# Editing a helical minibinder against a bacterial phosphoesterase

Our target was a bacterial phosphoesterase. Its site spanned helices and loops, where tyrosines and other hydrophobic side chains lay among many acidic ones.

Target sequence: MSKWIIVSDNHTESGVLYQIYEMHPDADVYLHLGDSEFAYDDTELSLFNRVKGNCDFYPEFENEAVAKYNDVKAFYTHGHLYQVNRTRDLLAEKGLELGCLFAFYGHTHVAKYEYINGVHVINPGSISQSRSSMEETYAEVIIDDQTLHGTINFKNRHHETISHTTF

The starting binder, 76 residues long: MIEEVKRDPEARVLYDALEASAANQRATRDGERSAAFNQEQIALLKQLHKKLGPERFEQFFFEFKKLQAEIRRALQ

Every structure and binding outcome here was predicted by computer rather than measured. Each design was built on the best so far, the incumbent, and compared with it. Edited residues always belong to the binder.

## Phe62→Tyr

We begin in helix 4, where Phe62 rested against target Tyr18. Taken on its own, Phe62→Tyr appeared to favor predicted binding, and it was carried forward.

The new ring still met Tyr18. Elsewhere, binder Ile42 reached target Asn49, while binder Arg29 and Lys65 each lost a salt bridge, so the contacts offered no clear explanation.

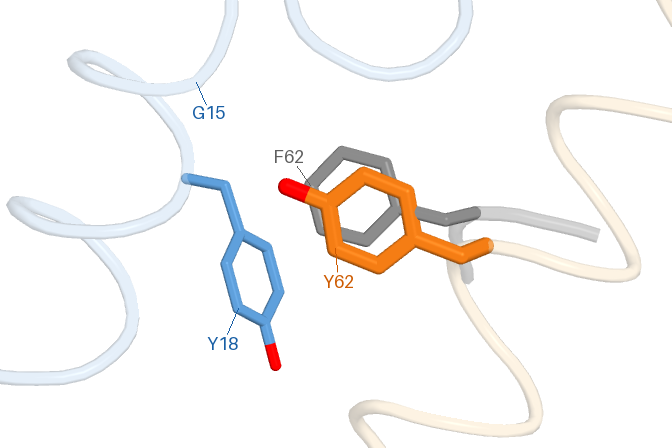
Phe62→Tyr near target Gly15 and Tyr18, with the old side chain gray, the new one orange and target residues blue. These views use one predicted model apiece and draw its polar contacts as dashes; a bond that most other predictions lack is treated as absent in the text.

## Lys46→Met, Phe61→Gln, Tyr62→Met and Lys65→Gly

Lys46, in helix 3, touched target Tyr21 and Tyr30 and hydrogen-bonded to Ala27's backbone. In helix 4, Phe61 covered target Tyr18, Thr43, Glu44 and Leu47, Tyr62 shared Tyr18, and Lys65 paired with target Asp42.

In this variant, predicted recognition of the target was far poorer, and no reliable pose emerged. Losing aromatic packing may have hurt, but no single edit could be blamed.

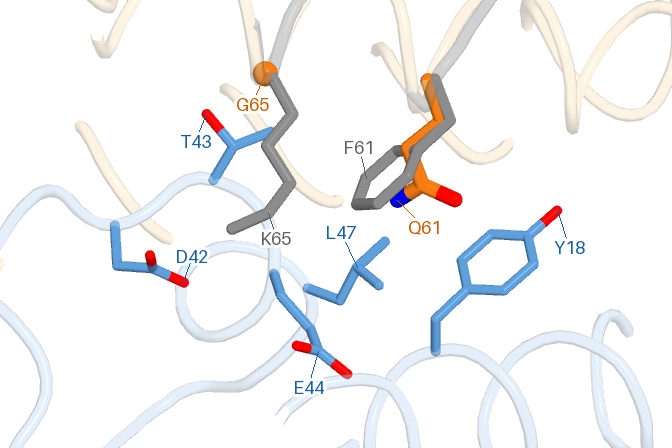
Phe61→Gln and Lys65→Gly, overlaid on the earlier pose near target Tyr18, Asp42 and Leu47.

## Gln39→Glu

Gln39, in helix 3, only grazed target Asn49. With glutamate there, predicted affinity worsened sharply, and the binder's placement became uncertain. An added negative charge probably suited this acidic surface poorly.

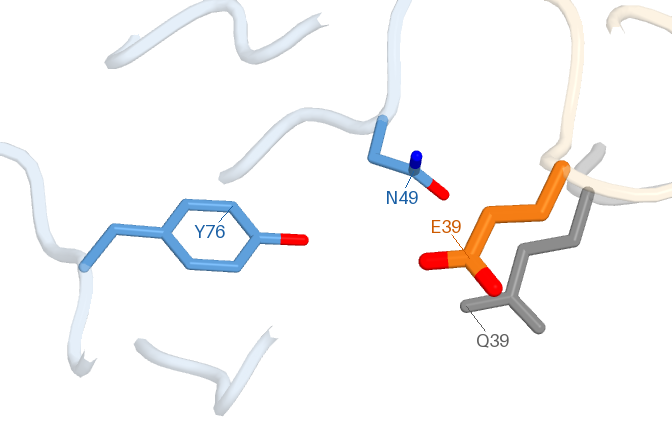
Gln39→Glu, overlaid on the earlier pose near target Asn49 and Tyr76.

## Gly31→Ser

Gly31, early in helix 3, lay just within reach of target Glu60 and Glu62. When Gly31→Ser was modeled, the complex was greatly destabilized.

Serine gained a hydrogen bond to Glu62, yet binder Ile42 lost target Asn49. Perhaps glycine allowed a backbone shape worth more than the new bond.

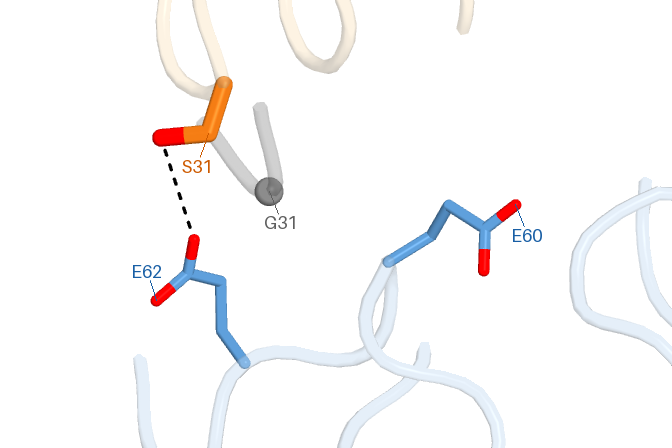
Gly31→Ser beside target Glu60 and Glu62.

## Asn38→Met

Asn38, in helix 3, lay against target Arg50 and hydrogen-bonded to it. The methionine variant was predicted to perform far worse than the incumbent, with no dependable pose. Methionine cannot reproduce an amide's hydrogen bonding, which likely helped position the helix.

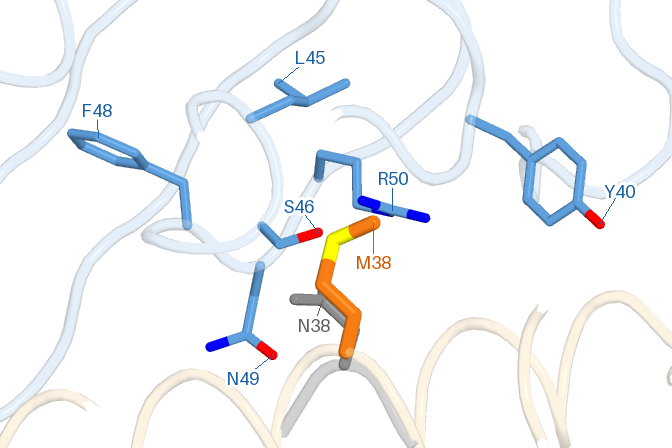
Asn38→Met, overlaid on the earlier pose near target Ser46, Phe48 and Arg50.

## Ser34→His

One turn earlier, Ser34 brushed target Tyr40, Arg50 and Glu60. For Ser34→His, the model reported severely impaired binding.

Histidine pressed against Tyr40 and Glu60, while binder Ile42 lost target Asn49. The ring may have been too bulky for so close an approach.

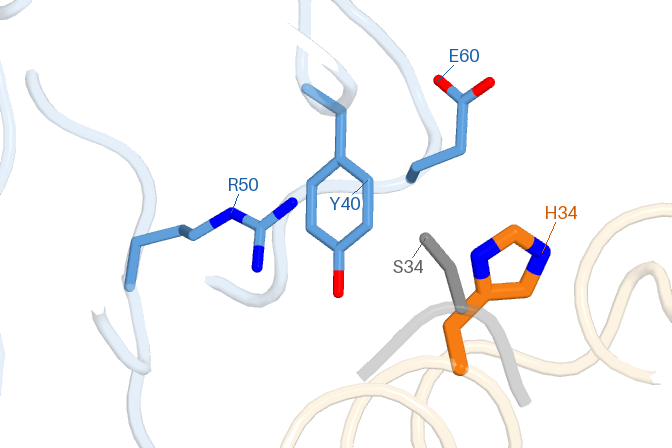
Ser34→His among target Tyr40, Arg50 and Glu60.

## Ser34→Asp

The same lightly engaged serine next became aspartate. By itself, this edit appeared to disfavor predicted binding.

Aspartate touched target Tyr40, but hydrogen bonds vanished from binder Asn38 to target Arg50 and from binder His49 to target Tyr21. A carboxylate near target Glu60 may have unsettled the helix.

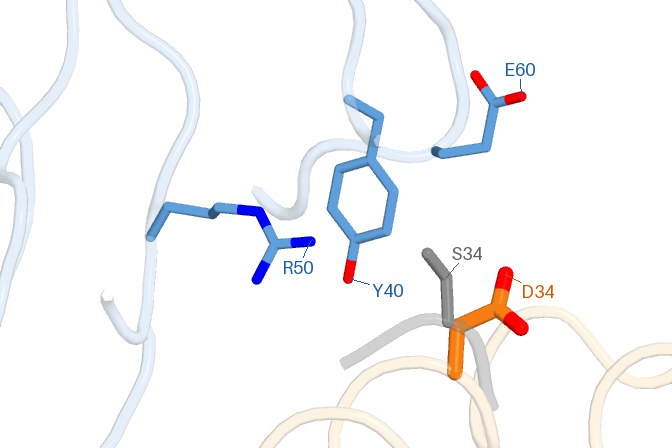
Ser34→Asp among target Tyr40, Arg50 and Glu60.

## Gly31→Arg, Lys46→Asn, Lys65→Gln and Arg72→Asn

Gly31 skirted target Glu60 and Glu62, and Lys46 held target Tyr21, Ala27 and Tyr30. In helix 4, Lys65 and Arg72 formed salt bridges with target Asp42 and Asp41, respectively.

In this variant, modeled recognition was much poorer, without a trustworthy pose. Losing the salt bridges, the glycine or Lys46's reach could each have contributed.

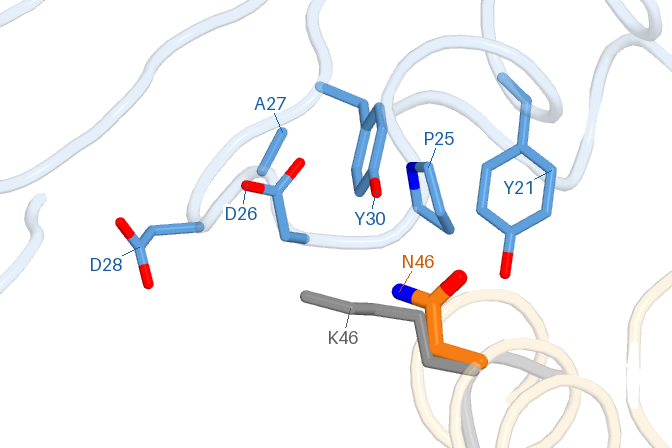
Lys46→Asn, overlaid on the earlier pose near target Tyr21, Ala27 and Tyr30.

## Glu58→Leu

Glu58, in helix 4, leaned on target Tyr18, close to the like charge of target Glu22. With leucine in its place, predicted affinity fell steeply.

Leucine kept Tyr18, but binder Phe57 and Phe61 lost that ring, and binder Leu45 lost target Leu47. Disturbed packing nearby apparently outweighed any relief from repulsion.

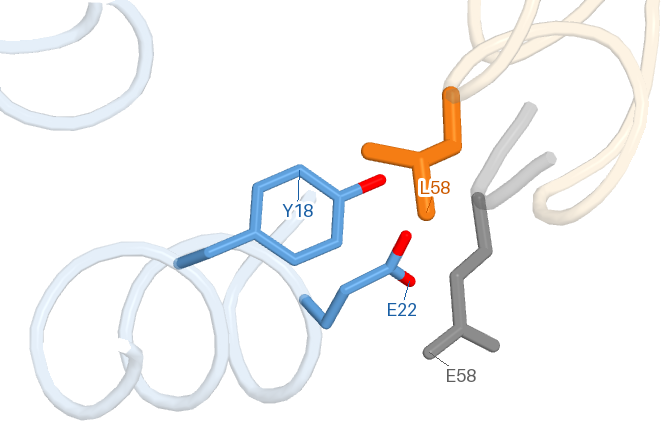
Glu58→Leu beside target Tyr18 and Glu22.

## Glu32→Tyr, Ile42→Tyr, Lys46→Leu and Phe61→Tyr

In helix 3, Glu32's backbone bonded to target Glu62, Ile42 covered target Leu47, Phe48 and Asn49, and Lys46 reached target Ala27. Phe61 spanned target Tyr18 and Leu47. When these edits were modeled, the complex was strongly destabilized.

The binder adopted a different pose, around target Phe57 and Tyr58, leaving binder Tyr32 without a consistent partner. Together, the edits probably spoiled the original fit.

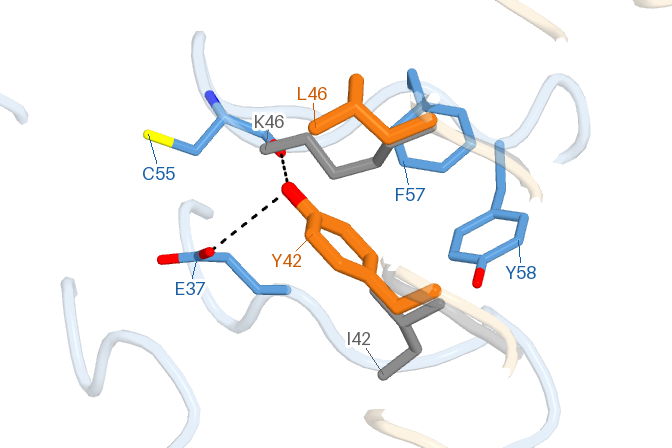
Ile42→Tyr and Lys46→Leu near target Glu37, Cys55, Phe57 and Tyr58, with the old binder overlaid on the new pose.

## Leu45→Phe

Binder Leu45, in helix 3, touched target Leu47. The phenylalanine variant was predicted to perform better than the incumbent, and Phe45 was carried forward alongside Tyr62.

The ring reached both target Ser46 and Leu47, plausibly covering that patch more fully. Binder Arg29 also regained its salt bridge to target Glu60, although binder His49 lost its bond to target Tyr21.

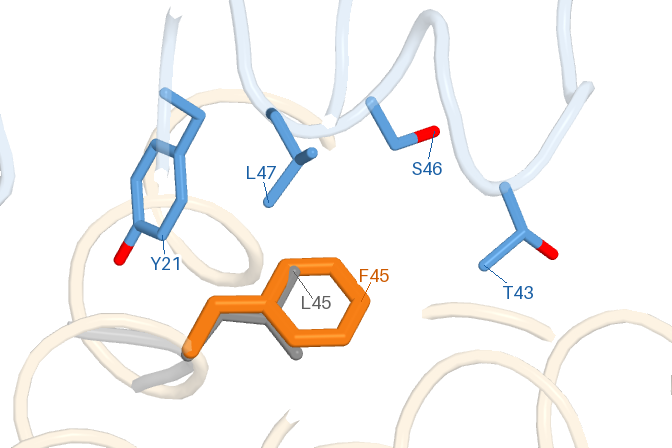
Leu45→Phe near target Tyr21, Thr43, Ser46 and Leu47.

## Glu32→Gln, Ser34→Ala, Gln41→Met and Glu58→Arg

Glu32 held its charge near target Glu62, Ser34 now hydrogen-bonded to target Arg50, and Gln41, also in helix 3, skimmed target Ser46. Glu58 rested on target Tyr18. The model reported improved binding, and this design became the incumbent.

Gln32 kept the backbone bond to Glu62 without the repulsion, Ala34 met target Tyr40, and Met41 settled against Ser46. Arg58 retained Tyr18 and added a salt bridge to target Glu22. Better charge matching and closer packing probably helped, though no edit was tested alone.

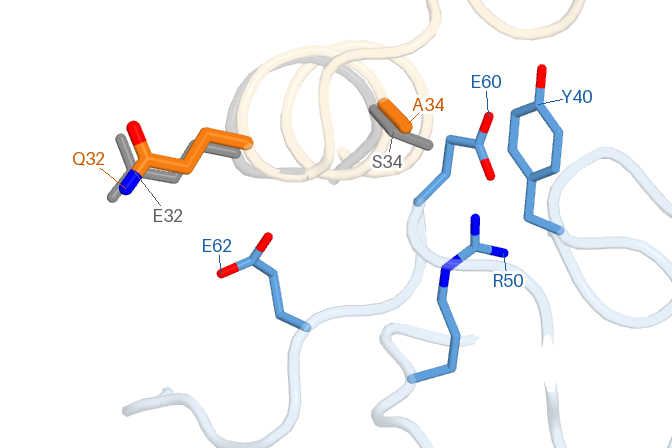
Ser34→Ala and Glu32→Gln near target Tyr40, Arg50, Glu60 and Glu62.

## Arg29→Gly

Arg29, in a loop, now made only glancing contact with target Glu60. Taken alone, Arg29→Gly appeared neutral for predicted binding, so the incumbent stayed.

Glycine was similarly peripheral, and binder Thr28 lost its backbone bond to target Tyr40. Neither that bond nor the arginine seemed essential.

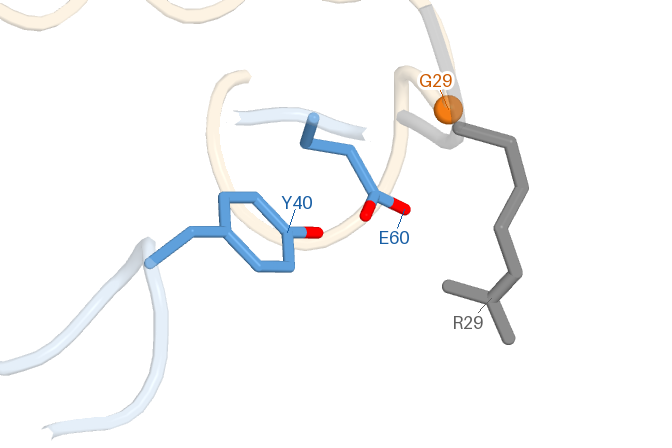
Arg29→Gly near target Tyr40 and Glu60.

## Gln25→Leu, Arg26→Leu, Arg29→Lys and Lys65→Ala

In helix 2, Gln25 touched target Asp41 and bonded to Ser46, while Arg26's backbone bonded to target Tyr40. Arg29 grazed target Glu60, and Lys65 now paired with target Glu44. In this variant, predicted recognition was essentially intact, and the edits were not kept.

Leu25 lay against Tyr40 and Asp41, and Ala65 still touched target Thr43, while Leu26 and Lys29 hardly engaged. New packing may have offset the lost polar contacts, or these mattered little.

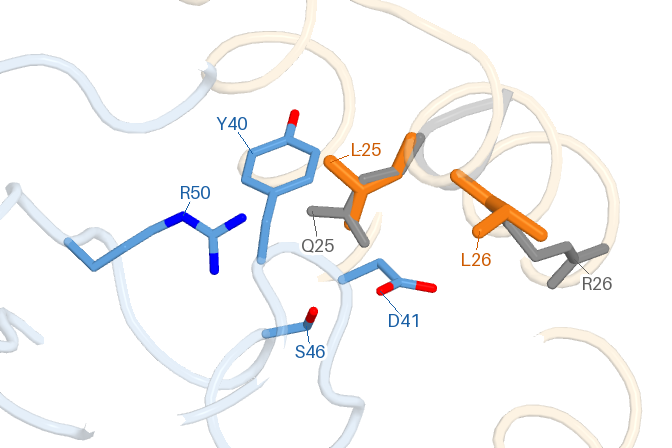
Gln25→Leu and Arg26→Leu near target Tyr40, Asp41 and Ser46.

## Gln32→Glu, Ala34→Ser, Phe45→Leu and Arg58→Glu

These edits restored starting residues where the binder met target Glu62, Tyr40, Leu47 and Glu22, respectively. Predicted affinity worsened greatly.

Ser34 gained a hydrogen bond to Tyr40, but Glu58 again faced a like charge, and binder Asn38 and Met41 lost their packing against target Ser46. Met41 apparently could not sustain the earlier gains without its companions.

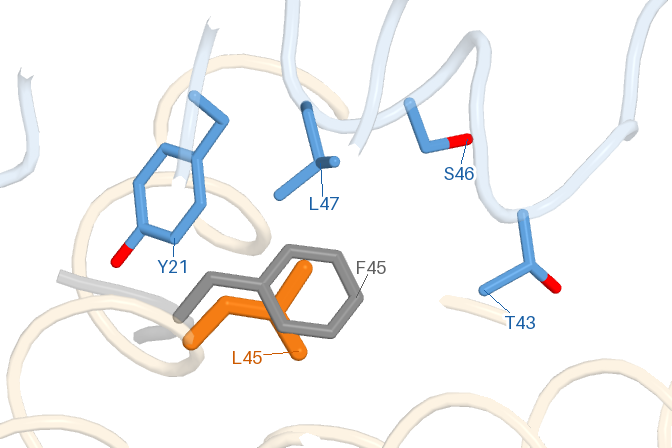
Phe45→Leu near target Tyr21, Thr43, Ser46 and Leu47.

## Ile42→His

Ile42 lay across target Leu47, Phe48 and Asn49. When Ile42→His was modeled, the complex was destabilized.

Histidine touched target Tyr30 and Leu47 and bonded to the latter's backbone, but gave up Phe48 and Asn49. A branched hydrophobic side chain probably fitted better than a polar ring.

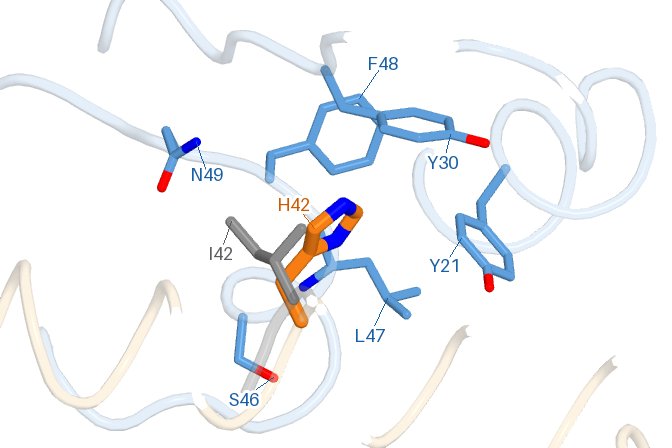
Ile42→His near target Tyr30, Leu47, Phe48 and Asn49.

## What this target wants from a binder

The best design carried Glu32→Gln, Ser34→Ala, Gln41→Met, Leu45→Phe, Glu58→Arg and Phe62→Tyr. Its predicted binding was far better than the start's, and its interface was modeled with confidence.

Final sequence: MIEEVKRDPEARVLYDALEASAANQRATRDGQRAAAFNQEMIALFKQLHKKLGPERFRQFFYEFKKLQAEIRRALQ

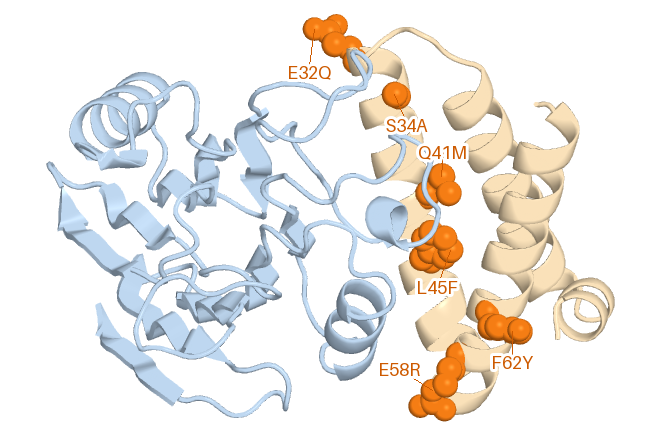
The final complex, with the target pale blue, the binder pale orange and side chains that differ from the start as orange spheres.

So what did the predictions favor? Helices 3 and 4 carried most of the interface, with hydrophobic binder residues Ile42, Phe45 and Phe61 gathered around target Leu47, and tyrosine preferred to phenylalanine at binder position 62. The binder also fared best with a hydrogen-bonding asparagine at 38, glycine at 31 and a small, uncharged residue at 34.

Around that core, the favored design matched the target's acidity, with neutral Gln32 and Gln39, and with Arg58 and Arg72 facing target Glu22 and Asp41. Binder positions 32, 41, 46, 61 and 72 changed only in groups, and Arg58 arrived in one, so their individual worth remained uncertain. Position 29 tolerated change, as did 25, 26 and 65 together.

The predictions disfavored acids at binder positions 34 and 39, histidine at 34 or 42, and hydrophobic replacements for the polar residues at 38 and 58. They also gave little reward for a new hydrogen bond when packing elsewhere was lost.